The binder covers a stretch of β-strands and connecting loops on a Cupin 2 conserved barrel domain-containing protein from Pseudomonadota, a surface that mixes hydrophobic side chains, accessible backbone and scattered charges. The binder is an antibody Fv, numbered sequentially along each chain rather than by an antibody scheme. All structures and outcomes here are computed, and none has been confirmed by experiment.

Target sequence: MLGLSGVLLFGLGVGTGLAAKTYADSKNRVEKDRTDLSGAPGMEVIASLAEYKPGDSLDLHSHPGIEASYVVQGASLGFAGEAPIKLTTGSTLLALRDIKHGDFKIVGDTSLKLYTVHIVDKGKPLYEFGN

Starting Fv: VH: EVQLQESGAELMKPGASVKISCKATGYTFTRYAIEWIKQRPGHSLEWIGEILLGFNSIYYNEKVKGKVTFTADASSNTAYMQLSSLTSEDSAVYYCARDDVLNTYWGQGTTLTVSS VL: DIELTQSPATLSVTPGDSVSLSCRASQSISNDLHWYQQKSHESPRLLIKYASTLISGIPSRFSGSGSGTDFTLSINSVETEDFGVYFCQQTEIKPLTFGGGTKLDIK

In the starting model, the first incumbent, CDR-H1 meets the region around target Phe79 and Glu82, and CDR-H3 lies against target Ala83 to Ile85. CDR-H2 hydrogen-bonds to the strand bearing target Thr92 and Leu94, while the light chain covers target Lys86 and Thr88 to Ser91.

The first mutant combines heavy Ile58 to Tyr, light Asp32 to Tyr and light Lys94 to Tyr, and its predicted effect on binding is unfavorable. The pose shifts, and light Tyr94 gives up the hold that lysine had on target Thr88 to Ser91. Light Tyr32 rests against target Lys86 but cannot pair with its charge, and light Glu92 also loses its salt bridge to that lysine. Heavy position 58 contributes little before or after, so the light-chain losses are the likelier cause.

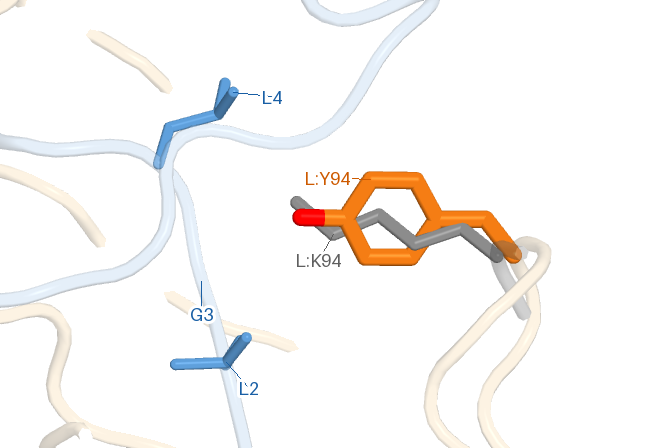
Light Lys94 to Tyr is shown near target Leu2, Gly3 and Leu4, with the old binder laid onto the new pose, the old side chain gray, the new one orange and target residues blue. Each close-up shows one of several predicted models, with close polar atoms joined by dashes; the text follows the consensus of the predictions, so the two can differ.

Modeled next are heavy Arg31 to Ala, heavy Tyr32 to Phe and light Asp32 to Tyr, which appear to impair binding severely. No reliable pose emerges, so the new contacts are unknown. A plausible cost is the removal of charges that paired heavy Arg31 with target Glu82 and Asp103, and light Asp32 with target Lys86.

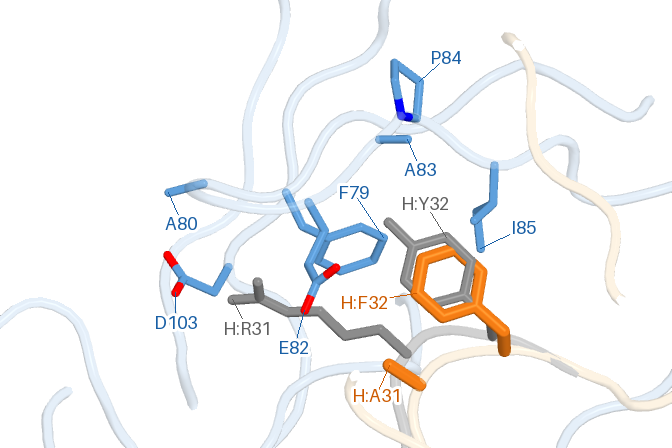
Heavy Tyr32 to Phe and Arg31 to Ala are shown with target Phe79, Glu82, Ala83, Ile85 and Asp103.

For heavy Tyr27 to Phe with light Ile93 to Val, computed binding is on par with the incumbent's. Either heavy-chain ring only grazes target Glu82. The shorter light Val93 lets go of target Thr89, and light Lys94 loses its backbone hydrogen bond there, suggesting that these contacts are dispensable.

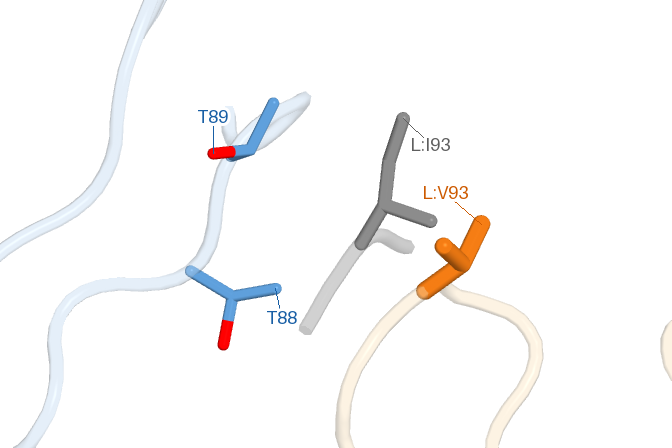
Light Ile93 to Val is shown beside target Thr88 and Thr89.

The mutant carrying heavy Tyr59 to Ile, heavy Val101 to Leu and light Thr91 to Met is expected to bind about as strongly as the incumbent. Heavy Leu101 keeps the backbone hydrogen bond with target Pro84 and extends to Lys86, while heavy Ile59 meets target Ser91. The light chain loses contact with target Thr89, so gains and losses may cancel.

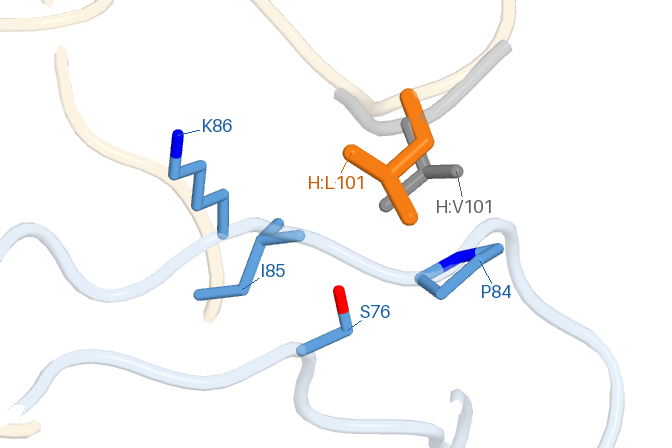
Heavy Val101 to Leu is shown with target Ser76, Pro84, Ile85 and Lys86.

With heavy Asn56 to Trp, Ser57 to Leu and Asp100 to Leu, predicted engagement of the target wanes sharply. Heavy Trp56 spreads over target Leu94, Leu96 and Ile99, and heavy Leu57 trades a hydrogen bond to the target Thr92 backbone for contact with Leu93. Heavy Leu100 leaves target Ala83, and heavy Thr28 and Val101 lose their backbone hydrogen bonds to target Glu82 and Pro84. The added hydrophobic contact apparently cannot replace these directional bonds.

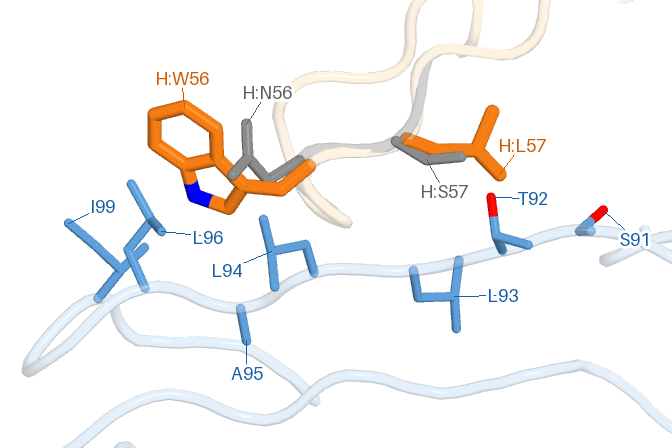
Heavy Asn56 to Trp and Ser57 to Leu are shown with target Ser91 through Leu96 and Ile99.

Heavy Tyr32 to Phe with heavy Leu102 to Tyr gives a mutant predicted to bind better. Heavy Phe32 still lies against target Glu82, Ala83 and Ile85, though it lacks tyrosine's hydrogen bond, and heavy Tyr102 covers target Pro84 as well as Ala83. Heavy Phe55 gains target Phe79, while heavy Arg31 loses its salt bridge to target Glu82. Broader ring packing may explain the improvement, although neither substitution is isolated. Both pass into the new incumbent.

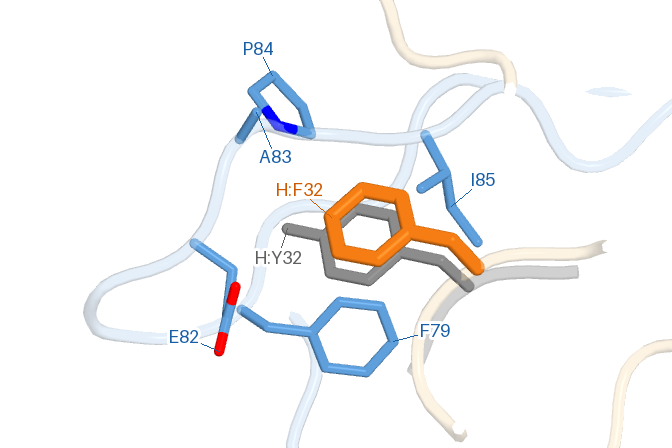
Heavy Tyr32 to Phe is shown with target Phe79 and Glu82 through Ile85.

Heavy Arg31 to Gln, Phe32 to Ile and Ser57 to Thr are evaluated together, and the prediction is unfavorable. Heavy Gln31 stays on target Phe79 without the salt bridge to Asp103, and heavy Ile32 fails to replace the ring's contacts. Heavy Thr57 preserves serine's hydrogen bond and reaches target Leu93, but heavy Phe55 loses that residue and its backbone bond with target Leu94. A new salt bridge from heavy Arg98 to target Glu82 seems insufficient compensation.

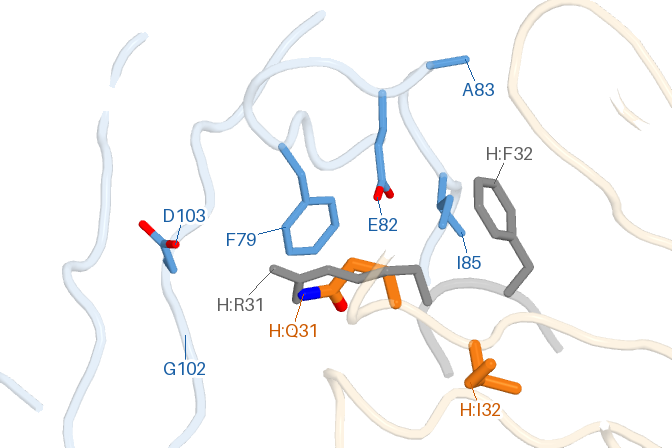
Heavy Arg31 to Gln and Phe32 to Ile are shown with target Phe79, Glu82, Ala83, Ile85 and Asp103.

In the model, heavy Ile58 to Thr, heavy Tyr102 to Val and light Thr91 to Asp appear to leave binding essentially unaffected. Heavy Val102 falls short of target Ala83 and Pro84, light Asp91 adds a backbone hydrogen bond to target Thr88, and heavy position 58 remains peripheral. Either the new bond offsets the missing ring, or the ring matters little.

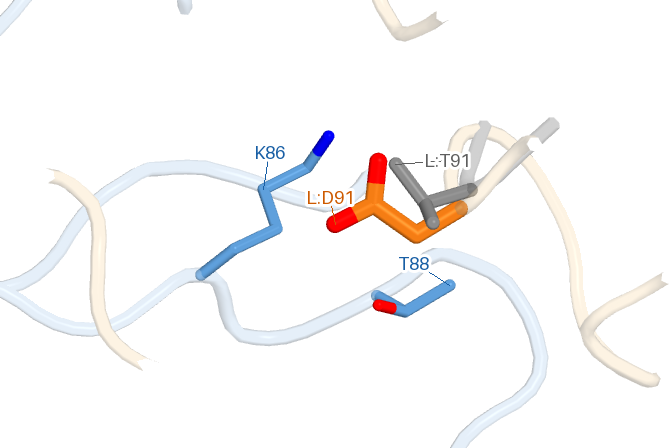
Light Thr91 to Asp is shown beside target Lys86 and Thr88.

Assessed next are heavy Thr30 to Ile, light Thr53 to Ser and light Lys94 to Leu, and computed binding is stronger than the incumbent's. Of these positions, only light 94 touches the target consistently. Leucine there loses the hydrogen bond to target Ser91 but keeps the packing against Thr88, Gly90 and Ser91 and the backbone bond with Thr89. It may suit this uncharged patch by avoiding partial burial of a charge, though indirect effects of the other substitutions cannot be excluded. All three are carried forward.

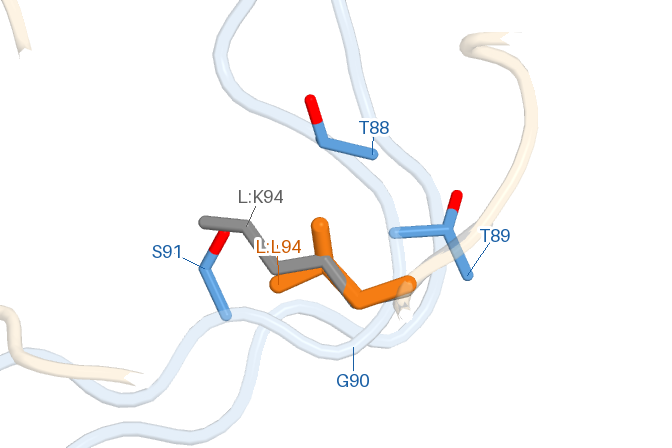
Light Lys94 to Leu is shown against target Thr88 through Ser91.

The mutant with heavy Phe32 to Asn, Asn56 to Ile and Tyr59 to Glu is expected to bind less strongly than this incumbent. Heavy Asn32 merely brushes target Ile85, and heavy Phe55 loses target Phe79 and its backbone bond with Leu94. These losses seem to outweigh the reach of heavy Ile56 to target Leu96 and the new hydrogen bonds from heavy Glu59 to target Thr92.

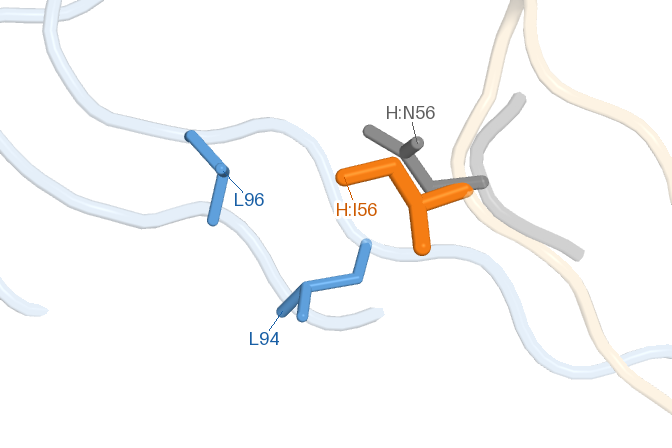
Heavy Asn56 to Ile is shown with target Leu94 and Leu96.

After heavy Phe55 to Ile and Ser57 to Tyr, modeled engagement falls steeply. The Fv cannot be placed with confidence, leaving only the old contacts as a guide. Isoleucine may fail to span target Leu77, Phe79 and Leu93 as the ring does, and tyrosine may be too bulky where serine bonds to the target Thr92 backbone.

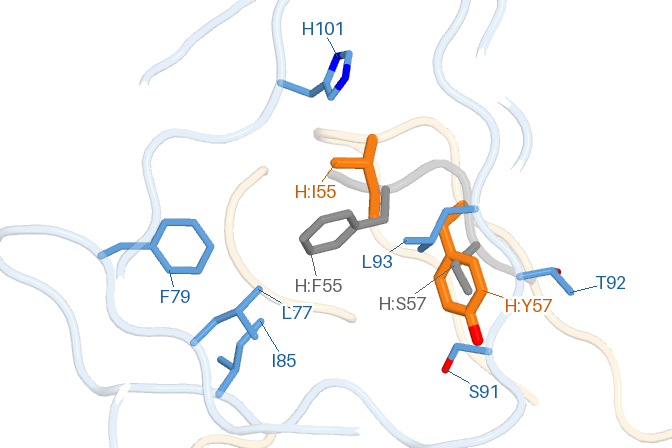
Heavy Phe55 to Ile and Ser57 to Tyr are shown with target Leu77, Phe79, Thr92 and Leu93.

Heavy Arg31 to His with heavy Tyr59 to Gln gives a mutant predicted to bind about equally well. Heavy His31 retains target Phe79 and exchanges the Asp103 salt bridge for packing and a hydrogen bond with Glu82. Heavy Gln59 meets target Ser91 and hydrogen-bonds to Thr92, with no evident net benefit.

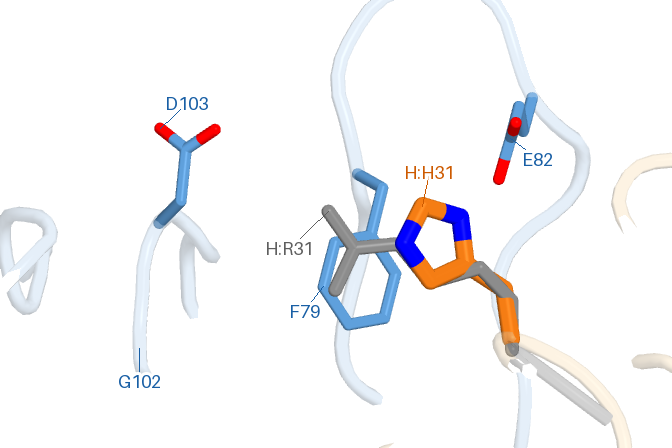
Heavy Arg31 to His is shown with target Phe79, Glu82, Gly102 and Asp103.

For heavy Leu52 to Tyr with light Tyr50 to Arg, the predicted effect on binding is neutral. Heavy Tyr52 settles against target Ile85, which leucine only skims, and light Arg50 loses a marginal contact with target Lys86. Heavy Phe55 gains target Leu87 as heavy Tyr102 releases target Ala83, perhaps an even exchange.

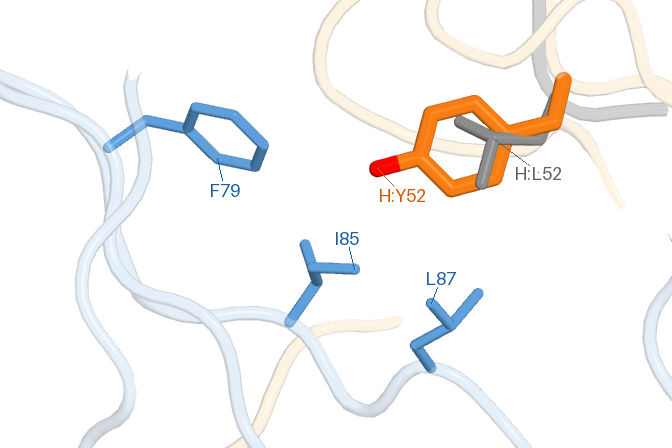
Heavy Leu52 to Tyr is shown with target Phe79, Ile85 and Leu87.

Heavy Ile30 to Val, Arg31 to Leu and Phe32 to Tyr, modeled together, appear to leave binding much as it is. Heavy position 30 stays clear of the target, and heavy Leu31 lies on target Phe79 and Glu82 without a salt bridge. Heavy Tyr32 hydrogen-bonds to target Glu82 and the Ala83 backbone, which may compensate for the lost charge pair.

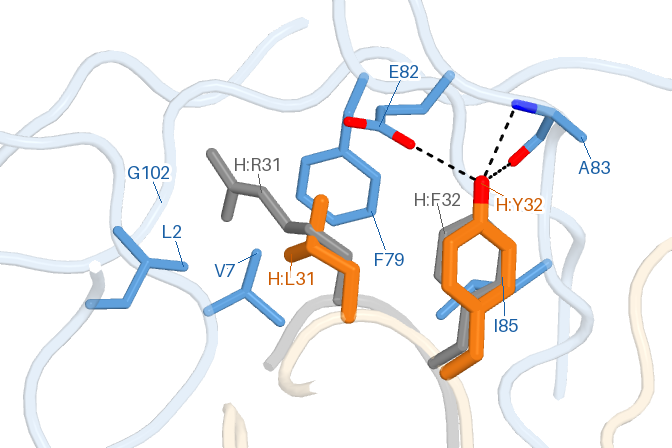
Heavy Phe32 to Tyr and Arg31 to Leu are shown with target Phe79, Glu82, Ala83 and Ile85.

The best design overall is the ninth mutant, carrying heavy Thr30 to Ile, Tyr32 to Phe and Leu102 to Tyr with light Thr53 to Ser and Lys94 to Leu. It is predicted to bind far better than the starting Fv, through a confidently modeled interface.

Final Fv: VH: EVQLQESGAELMKPGASVKISCKATGYTFIRFAIEWIKQRPGHSLEWIGEILLGFNSIYYNEKVKGKVTFTADASSNTAYMQLSSLTSEDSAVYYCARDDVYNTYWGQGTTLTVSS VL: DIELTQSPATLSVTPGDSVSLSCRASQSISNDLHWYQQKSHESPRLLIKYASSLISGIPSRFSGSGSGTDFTLSINSVETEDFGVYFCQQTEILPLTFGGGTKLDIK

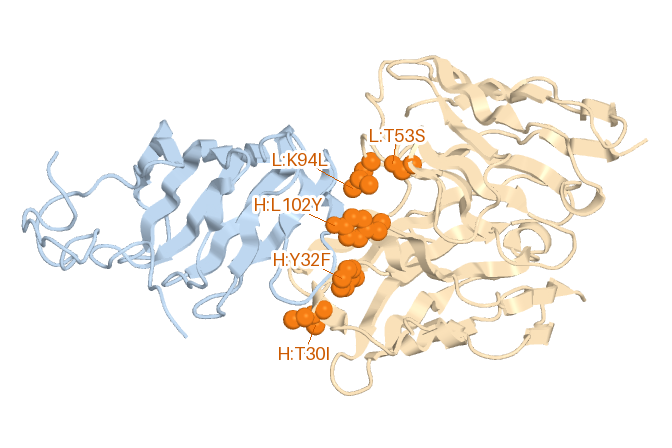
The whole final complex is shown with the target pale blue, the binder pale orange and the side chains that differ from the start as orange spheres.

Because every mutant combines substitutions, preferences at single positions remain inferences. The predictions favor aromatic rings on the target's hydrophobic patches: Phe or Tyr at heavy 32 against target Ala83 and Ile85, and Phe at heavy 55 against target Leu77, Phe79 and Leu93. They also favor keeping the hydrogen bonds to the target backbone, made by the small polar heavy Asn56 and Ser57 and by the main chain of heavy Phe55 and Val101. In the light chain, they support Asp32 opposite target Lys86 and an aliphatic Leu94 over target Thr88 to Ser91.

Heavy Tyr102 accompanies a predicted gain but appears replaceable, and heavy 31 accommodates Arg, His or Leu against target Phe79. The changes to avoid are those found only in mutants predicted to be weaker: removing the ring at heavy 32 or 55, placing larger or more hydrophobic residues at heavy 56 and 57, and introducing Tyr at light 32 or 94.